# Reviewing a minibinder for an alphaproteobacterial host attachment protein

The starting design is a helical minibinder of 73 residues, modelled against the helices and an adjoining strand of a host attachment protein from Alphaproteobacteria. All structures and binding effects here are predictions, and none of these binders has been made or tested.

Target sequence: MKPIRTLVVVAGEESARFFLNEGVGKGLRALCDLSARQFSDAKVDYSDRPGRQTGGPGGTARHGFDPHDSVDEQERARFARRVTEALDQEWAEARPDRLVVAAPAKMLGLLRGLIRGAPAAALHADLAKDLVNVPVHDLPGHFADVLPL

Starting design: SYERLRALVLSDPDGAFFGLMILARHLPKEEKERLVKEYHRKLLDAFKRGDREEAERLFEEFVAEVRRRLAAQ

Here is the predicted structure of the unmutated complex.
């Protein structure tokens, strides 16, 4: 029988890590990572001086701002969209059979609303846990109940 | 999905950053960060000038450069 291949996404508030599991007992192979942290010196230079005064694309995007949402909630939603885009790219490239997602509860809720299509249909399990800073050698224990690594 | 990444890169400064990071995700970390920083700055300059054709050229050049570097590994 062919081993079941699982895309494993570990997302936090400001970073995400993508892995492939190639079957029972095969552990996790790192695919890539994504960080909300950016090259802030360059971005700040444009936002601080010309973006505000010119209204150009260098500024913070405020046109979708809900005054009842905190800045952190807006940043979480934006990052969730970026994680979902990276997930779609890794899914298309790796062509796995299943998806497993671990993220803090609010991020997980956003991701479940954003994930669509074949990855959504193949969601095997999710974990409301912030595991983004867990060393890769310790991750298998956290998934033991849903994915034997 | 290429078209979605292209749209993301050309949408705004935040979209450009993340789109370039996703496109270059399989490069070694230091190389990825250097290349993304270079092209992000160039894209922002093109956005400021409203130079859509230059922004599109920069996107295609970036994709080609990422592919070239991955092939050299």
């Amino acid at each position: 029988m062919k081993p079941i291949r699982t895309l494993v996404v570990v997302a936090g508030e400001e970073s995400a890590r993508f892995f492939l599991n190639e079957g029972v007992g095969k552990g996790l192979r790192a695919l890539c990572d994504l960080s909300a942290r950016q090259f802030s010196d360059a971005k700040v230079d444009y936002s601080d001086r010309p973006g505000r005064q010119t209204g150009g694309p260098g500024g913070t995007a405020r046109h979708g701002f809900d005054p009842h949402d905190s800045v952190d909630e807006q940043e979480r939603a934006r990052f969730a969209r970026r994680v979902t885009e990276a997930l779609d790219q890794e899914w298309a490239e790796a062509r796995p059979d299943r998806l497993v997602v671990a993220a803090p509860a609010k991020m997980l809720g956003l991701l479940r609303g954003l994930i669509r299509g074949a990855p959504a249909a193949a969601l095997h399990a999710d974990l409301a846990k912030d595991l983004v800073n867990v060393p890769v050698h310790d991750l298998p224990g956290h998934f033991a109940d849903v994915l034997p690594l | 999905s290429y078209e979605r990444l292209r749209a993301l890169v050309l949408s705004d400064p935040d979209g450009a950053f993340f789109g370039l990071m996703i496109l270059a995700r399989h490069l070694p970390k230091e190389e990825k960060e250097r290349l993304v920083k270079e092209y992000h700055r160039k894209l922002l300059d093109a956005f400021k000038r409203g130079d859509r054709e230059e922004a599109e050229r920069l996107f295609e050049e970036f994709v080609a450069e990422v592919r070239r570097r991955l092939a050299a590994q």

The binder's second helix lays F17, F18 and I22 against the target, and its third helix covers target F39. Around these contacts, binder R4 pairs with target E85 and D88, binder D14 with target R82, and binder R25 with target E90 and E93.

Each design below is compared with the parent sequence, the best one up to that point. Replacements are always in the binder.

## 1. F18L

The predicted effect of F18L is strongly negative. In the binder's second helix, the F18 ring rests against target L34, S35, A36, F79 and R82. With leucine, the binder cannot be placed reliably. Leucine is hydrophobic too, but probably lacks the size and flat face this site needs.

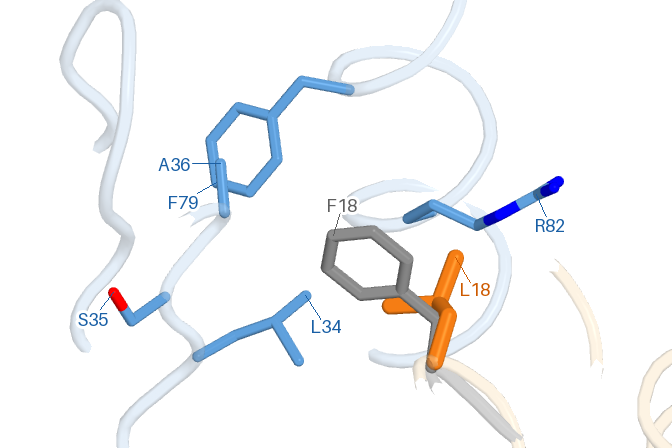
F18L is overlaid on the parent's pose, with the old side chain gray, the new one orange, and target L34, S35, A36, F79 and R82 blue. Dashes in these pictures mark polar contacts in a single prediction; the description keeps to bonds found in a majority of the models.

## 2. D14E

D14E is far superior by the score and becomes the parent sequence. In the second helix, aspartate pairs with target R82. Glutamate instead pairs with R78 and lies against target F39. The binder moves somewhat, bringing its F17 to target A42 and its F18 away from target F79. The extra methylene plausibly lets one side chain combine charge pairing with nonpolar contact.

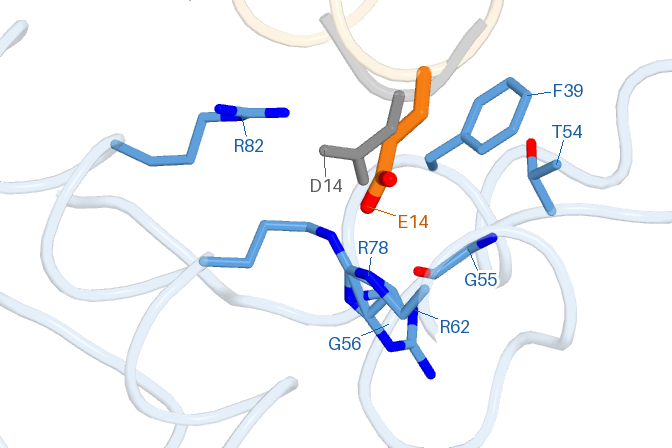
D14E is shown with target residues including F39, R78 and R82.

## 3. H26N

H26N has a large negative predicted effect. From the loop after the second helix, histidine hydrogen-bonds to target E90 and E93, whereas asparagine keeps only E93. Binder R4 and L5 also lose target E85, although binder E14 gains contact with R82. The cost may therefore extend beyond the loop.

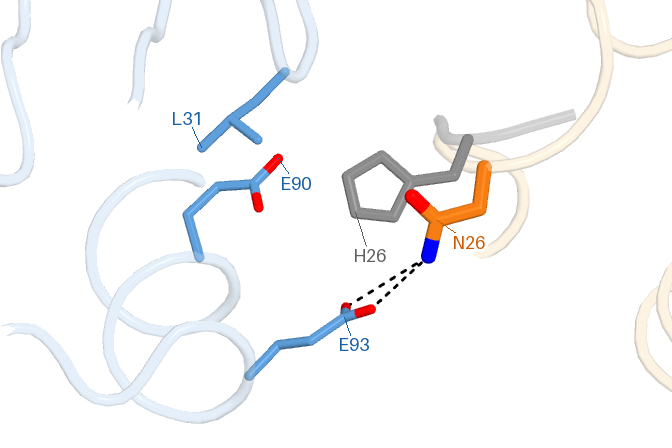
H26N appears with target L31, E90 and E93.

## 4. E14K

With E14K, the design is far inferior by the score. Lysine still touches target F39 but gives up both the packing and the salt bridge with R78. A positive charge is probably unwelcome beside the target's arginines.

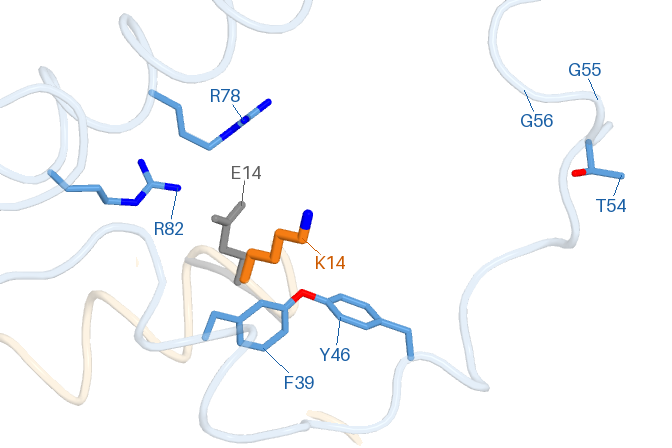
E14K is drawn among target residues including F39, R78 and R82.

## 5. S1K and E14Y

Together, S1K and E14Y have a negative predicted effect. At the binder's N-terminus, lysine loses serine's backbone hydrogen bond to target Q89. Tyrosine lies against target F39, R78 and R82 without forming a salt bridge, and binder F18 regains target F79. The added packing may not repay the lost polar interactions, but the replacements cannot be judged separately.

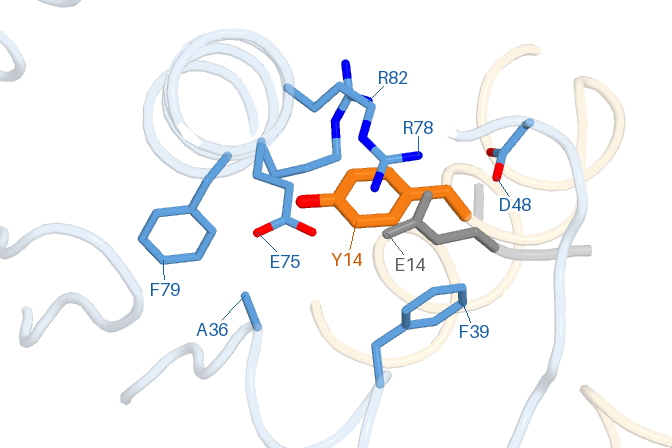
E14Y is shown with target residues including F39, R78, F79 and R82.

## 6. L44I

L44I leaves the score essentially unchanged, so the parent sequence stays. This third-helix position trades contact with target Y46 for target V44, while binder P13 and F47 reach target R49. Either hydrophobic isomer seems acceptable here.

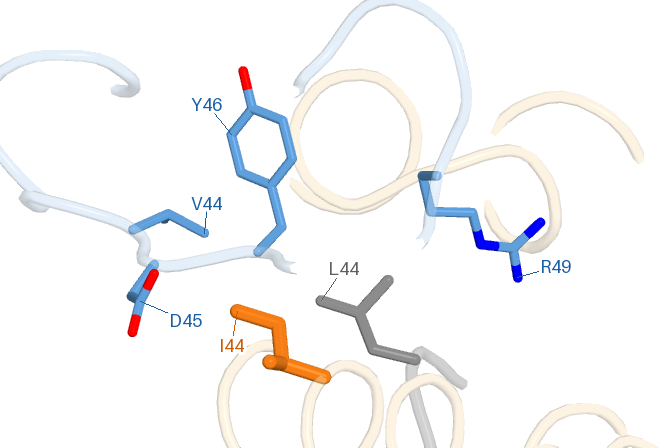
L44I appears with target V44, D45, Y46 and R49.

## 7. F17W and K32Q

The predicted effect of F17W with K32Q is positive, and both are carried forward. Tryptophan covers the same target residues as phenylalanine, Q38, F39 and A42, with a broader ring. Position 32, in the third helix, makes no lasting contact before or after.

Elsewhere, binder K29 pairs with target D33, binder E33 hydrogen-bonds to target Q38, and binder F18 returns to target F79. Binder S1 loses its backbone bond to target Q89. Fuller coverage by tryptophan is a plausible cause, but neither replacement is tried alone.

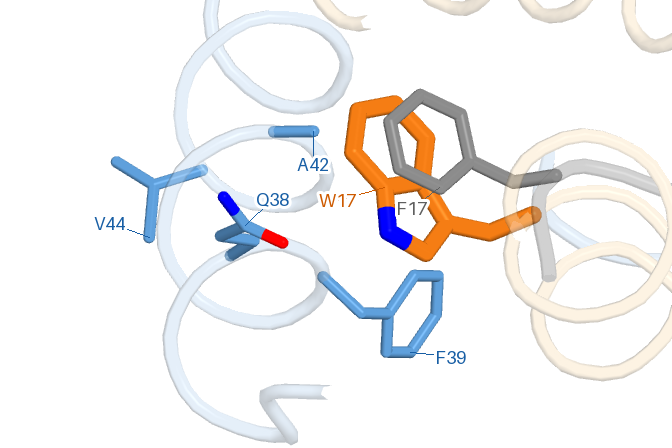
F17W is shown with target Q38, F39, A42 and V44.

## 8. R4Y

R4Y is markedly inferior by the score. Arginine in the first helix bridges to target E85 and D88, while tyrosine finds no stable partner. Binder L5 and I22 also lose target E85, and binder F18 loses F79. New contacts elsewhere, including a salt bridge from binder D45 to target R49, do not compensate. The positive charge likely helps secure this end of the interface.

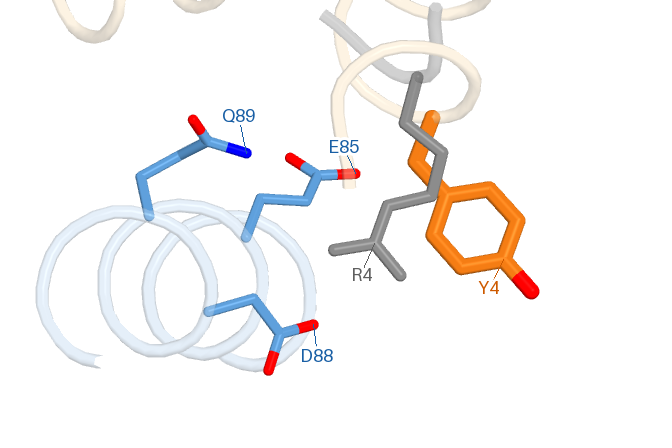
R4Y is drawn with target E85, D88 and Q89.

## 9. F18L and D45E

Combining F18L with D45E gives a strongly negative predicted effect. Binder D45, in the third helix, has no consistent partner in the parent sequence, and the variant has no dependable placement. Removing the F18 ring already does this alone, so little can be learned about D45E.

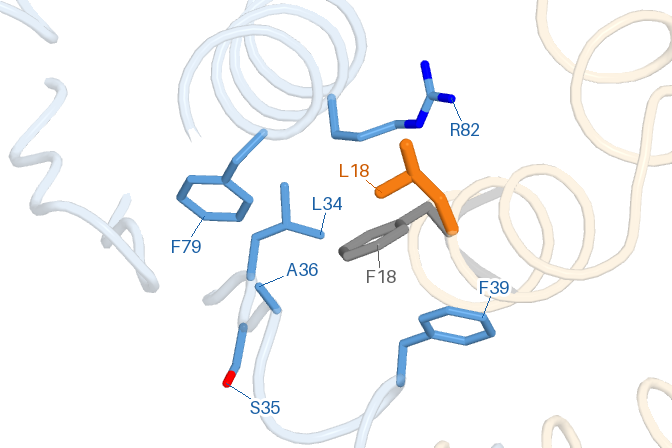
F18L is overlaid on the parent's pose with target L34, S35, A36, F39, F79 and R82.

## 10. K29F and R41Q

The design carrying K29F and R41Q is far inferior by the score. Both sit in the third helix, where K29 pairs with target D33 and R41 rests against target Y46, close to the similarly charged R49. The variant's position is uncertain. Losing the salt bridge or the Y46 contact could outweigh any relief of repulsion.

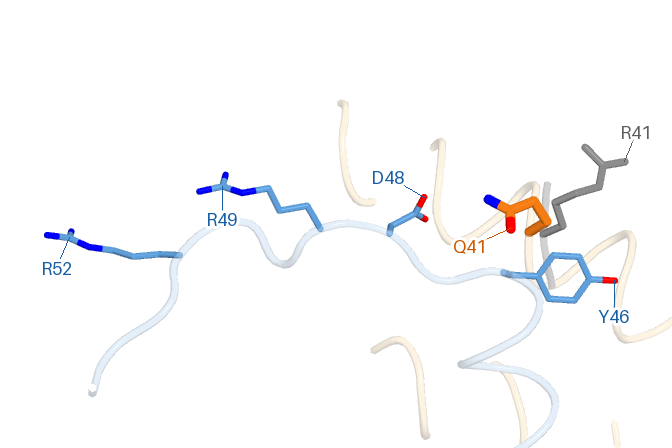
R41Q appears with target Y46, D48, R49 and R52.

## 11. L8F and F47W

For L8F with F47W, the predicted effect is sharply negative. L8, in the first helix, touches target R82, while F47, in the third, has no persistent target contact. No reliable complex emerges. Larger rings might crowd the interface or the binder's own core, and either could be responsible.

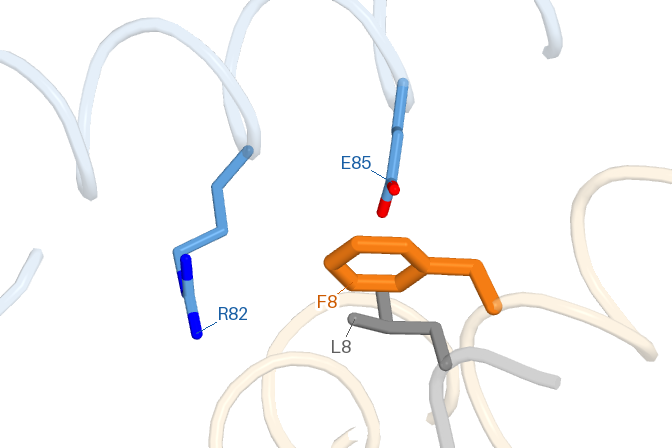
L8F is shown with target R82 and E85.

## 12. R52Y

R52Y proves far inferior by the score. This arginine, in the binder's fourth helix, has no regular target partner, yet tyrosine leaves the binding mode unresolved. The contacts do not explain the result.

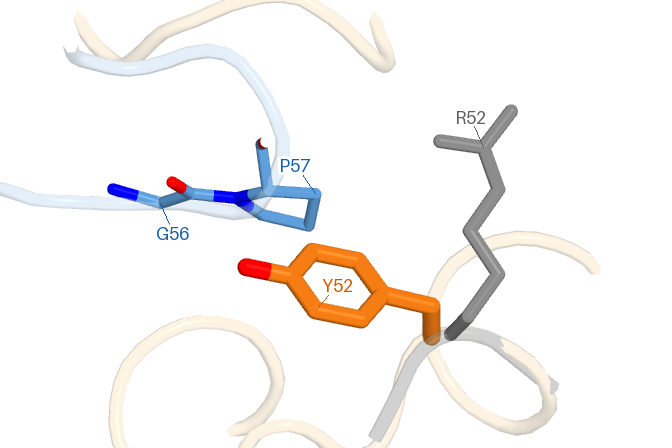
R52Y is overlaid on the parent's pose with target G56 and P57.

## 13. L5Q

L5Q has a strongly negative predicted effect. Leucine in the first helix lies along target E85 and Q89, and with glutamine the binder finds no convincing position. Those polar target residues have nonpolar stems, which leucine probably covers better.

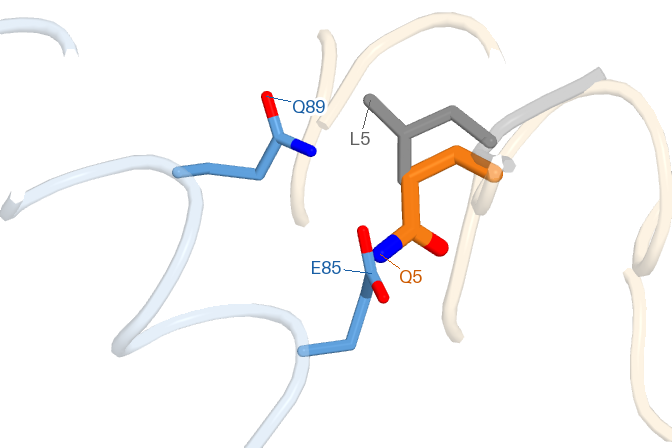
L5Q is overlaid on the parent's pose with target E85 and Q89.

## 14. F18H

By the score, F18H is greatly inferior. The binder adopts another orientation, in which histidine leaves the site beside target F79, touches the target's own F18, C32, A86 and Q89, and hydrogen-bonds to E90. A smaller, polar ring apparently cannot hold the original site.

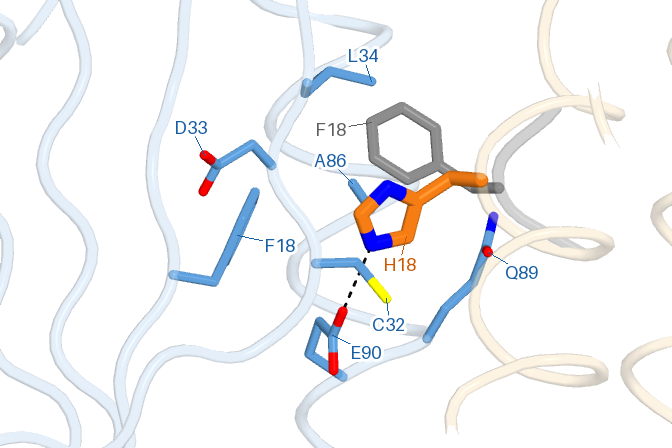
F18H is shown with the parent binder overlaid on the new pose, beside target residues including F18, C32, A86, Q89 and E90.

## 15. F18Y

The predicted effect of F18Y is heavily negative, and the binder cannot be positioned with confidence. Tyrosine adds only a hydroxyl, which may lack room or a hydrogen-bond partner near target L34 and F79. Alongside leucine and histidine, this suggests a site selective for both shape and nonpolar character.

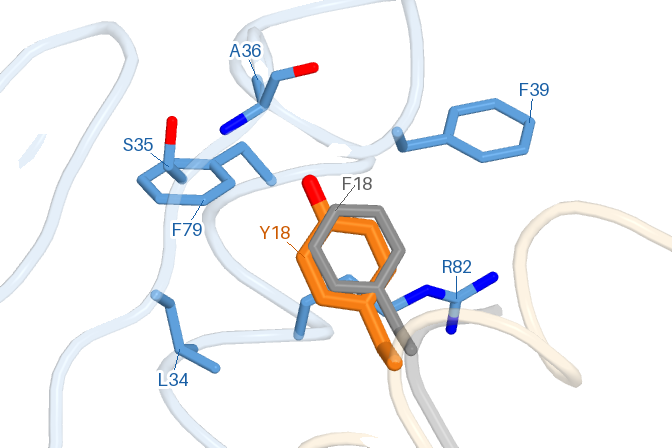
F18Y is drawn with target L34, S35, A36, F39, F79 and R82.

## 16. H40F

H40F is superior by the score and becomes the parent sequence. Histidine in the third helix touches target F39 and Y46; phenylalanine keeps F39 and exchanges Y46 for A42 and K43. Binder D45 now hydrogen-bonds to target Y46, and binder R41 meets target R49. A nonpolar ring probably suits the F39 patch better. Binder H26 loses its bond to target E90, so that bond alone is unlikely to explain the H26N result.

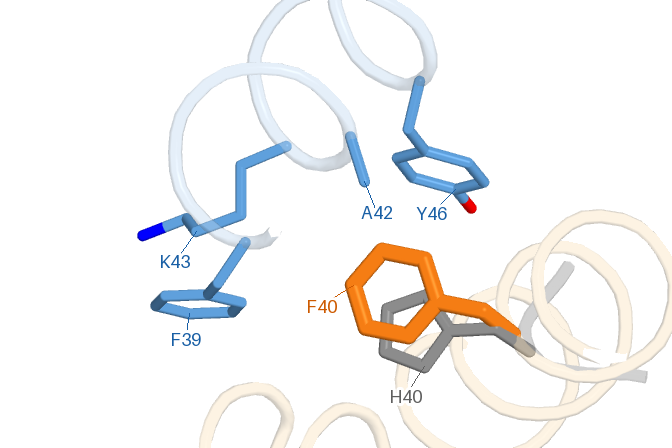
H40F appears with target F39, A42, K43 and Y46.

## 17. E14I

E14I carries a large negative predicted effect. In this parent sequence, glutamate touches target F39, R78 and R82, and its salt bridge is to R82. Isoleucine keeps F39 and R78 but loses R82. Binder K29 also loses target D33, while binder S1 regains target Q89. Nonpolar contact alone seems insufficient at position 14.

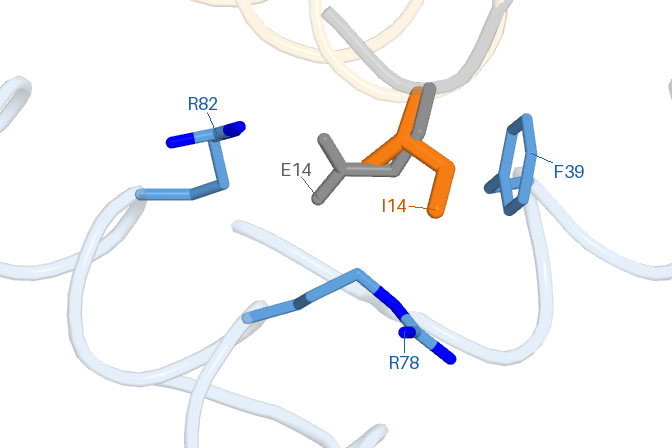
E14I is shown with target F39, R78 and R82.

## The resulting design

The best design is that of step 16, carrying D14E, F17W, K32Q and H40F. It is far superior to the start by the score, and its interface is predicted with confidence.

Final sequence: SYERLRALVLSDPEGAWFGLMILARHLPKEEQERLVKEYFRKLLDAFKRGDREEAERLFEEFVAEVRRRLAAQ

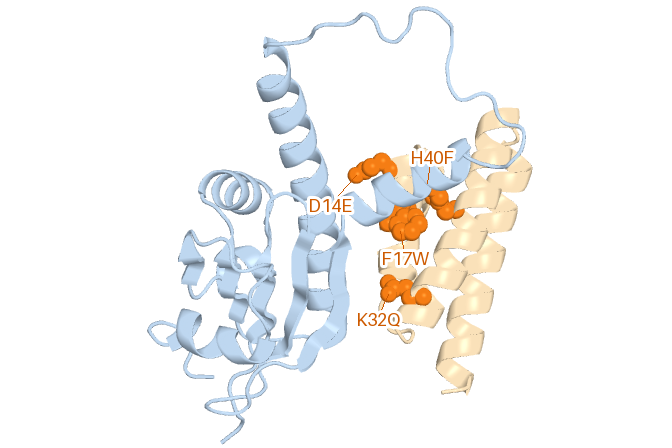
The final complex shows the target in pale blue, the binder in pale orange, and side chains that differ from the start as orange spheres.

## What the target wants from a binder

The predictions favor phenylalanine at binder position 18, against target L34, S35, A36, F79 and R82. They also favor glutamate at 14, probably because it combines negative charge with the reach to touch target F39 and pair with R78 or R82. Around target F39 and A42, the preferred binder residues are F40 and W17, although W17's benefit is not separated from K32Q.

Toward the edges, the predictions favor binder R4 against target E85 and D88, L5 along target E85 and Q89, and histidine over asparagine at 26. The final model also uses binder I22 against target A86, and pairs binder R25 with target E90 and binder K29 with target D33, though none of these is varied alone. Binder position 44 accepts leucine or isoleucine.

The predictions argue against leucine, histidine or tyrosine at binder position 18, a short, basic or purely hydrophobic side chain at 14, tyrosine at 4 and glutamine at 5. Positions without target contacts also need care, as binder R52 shows.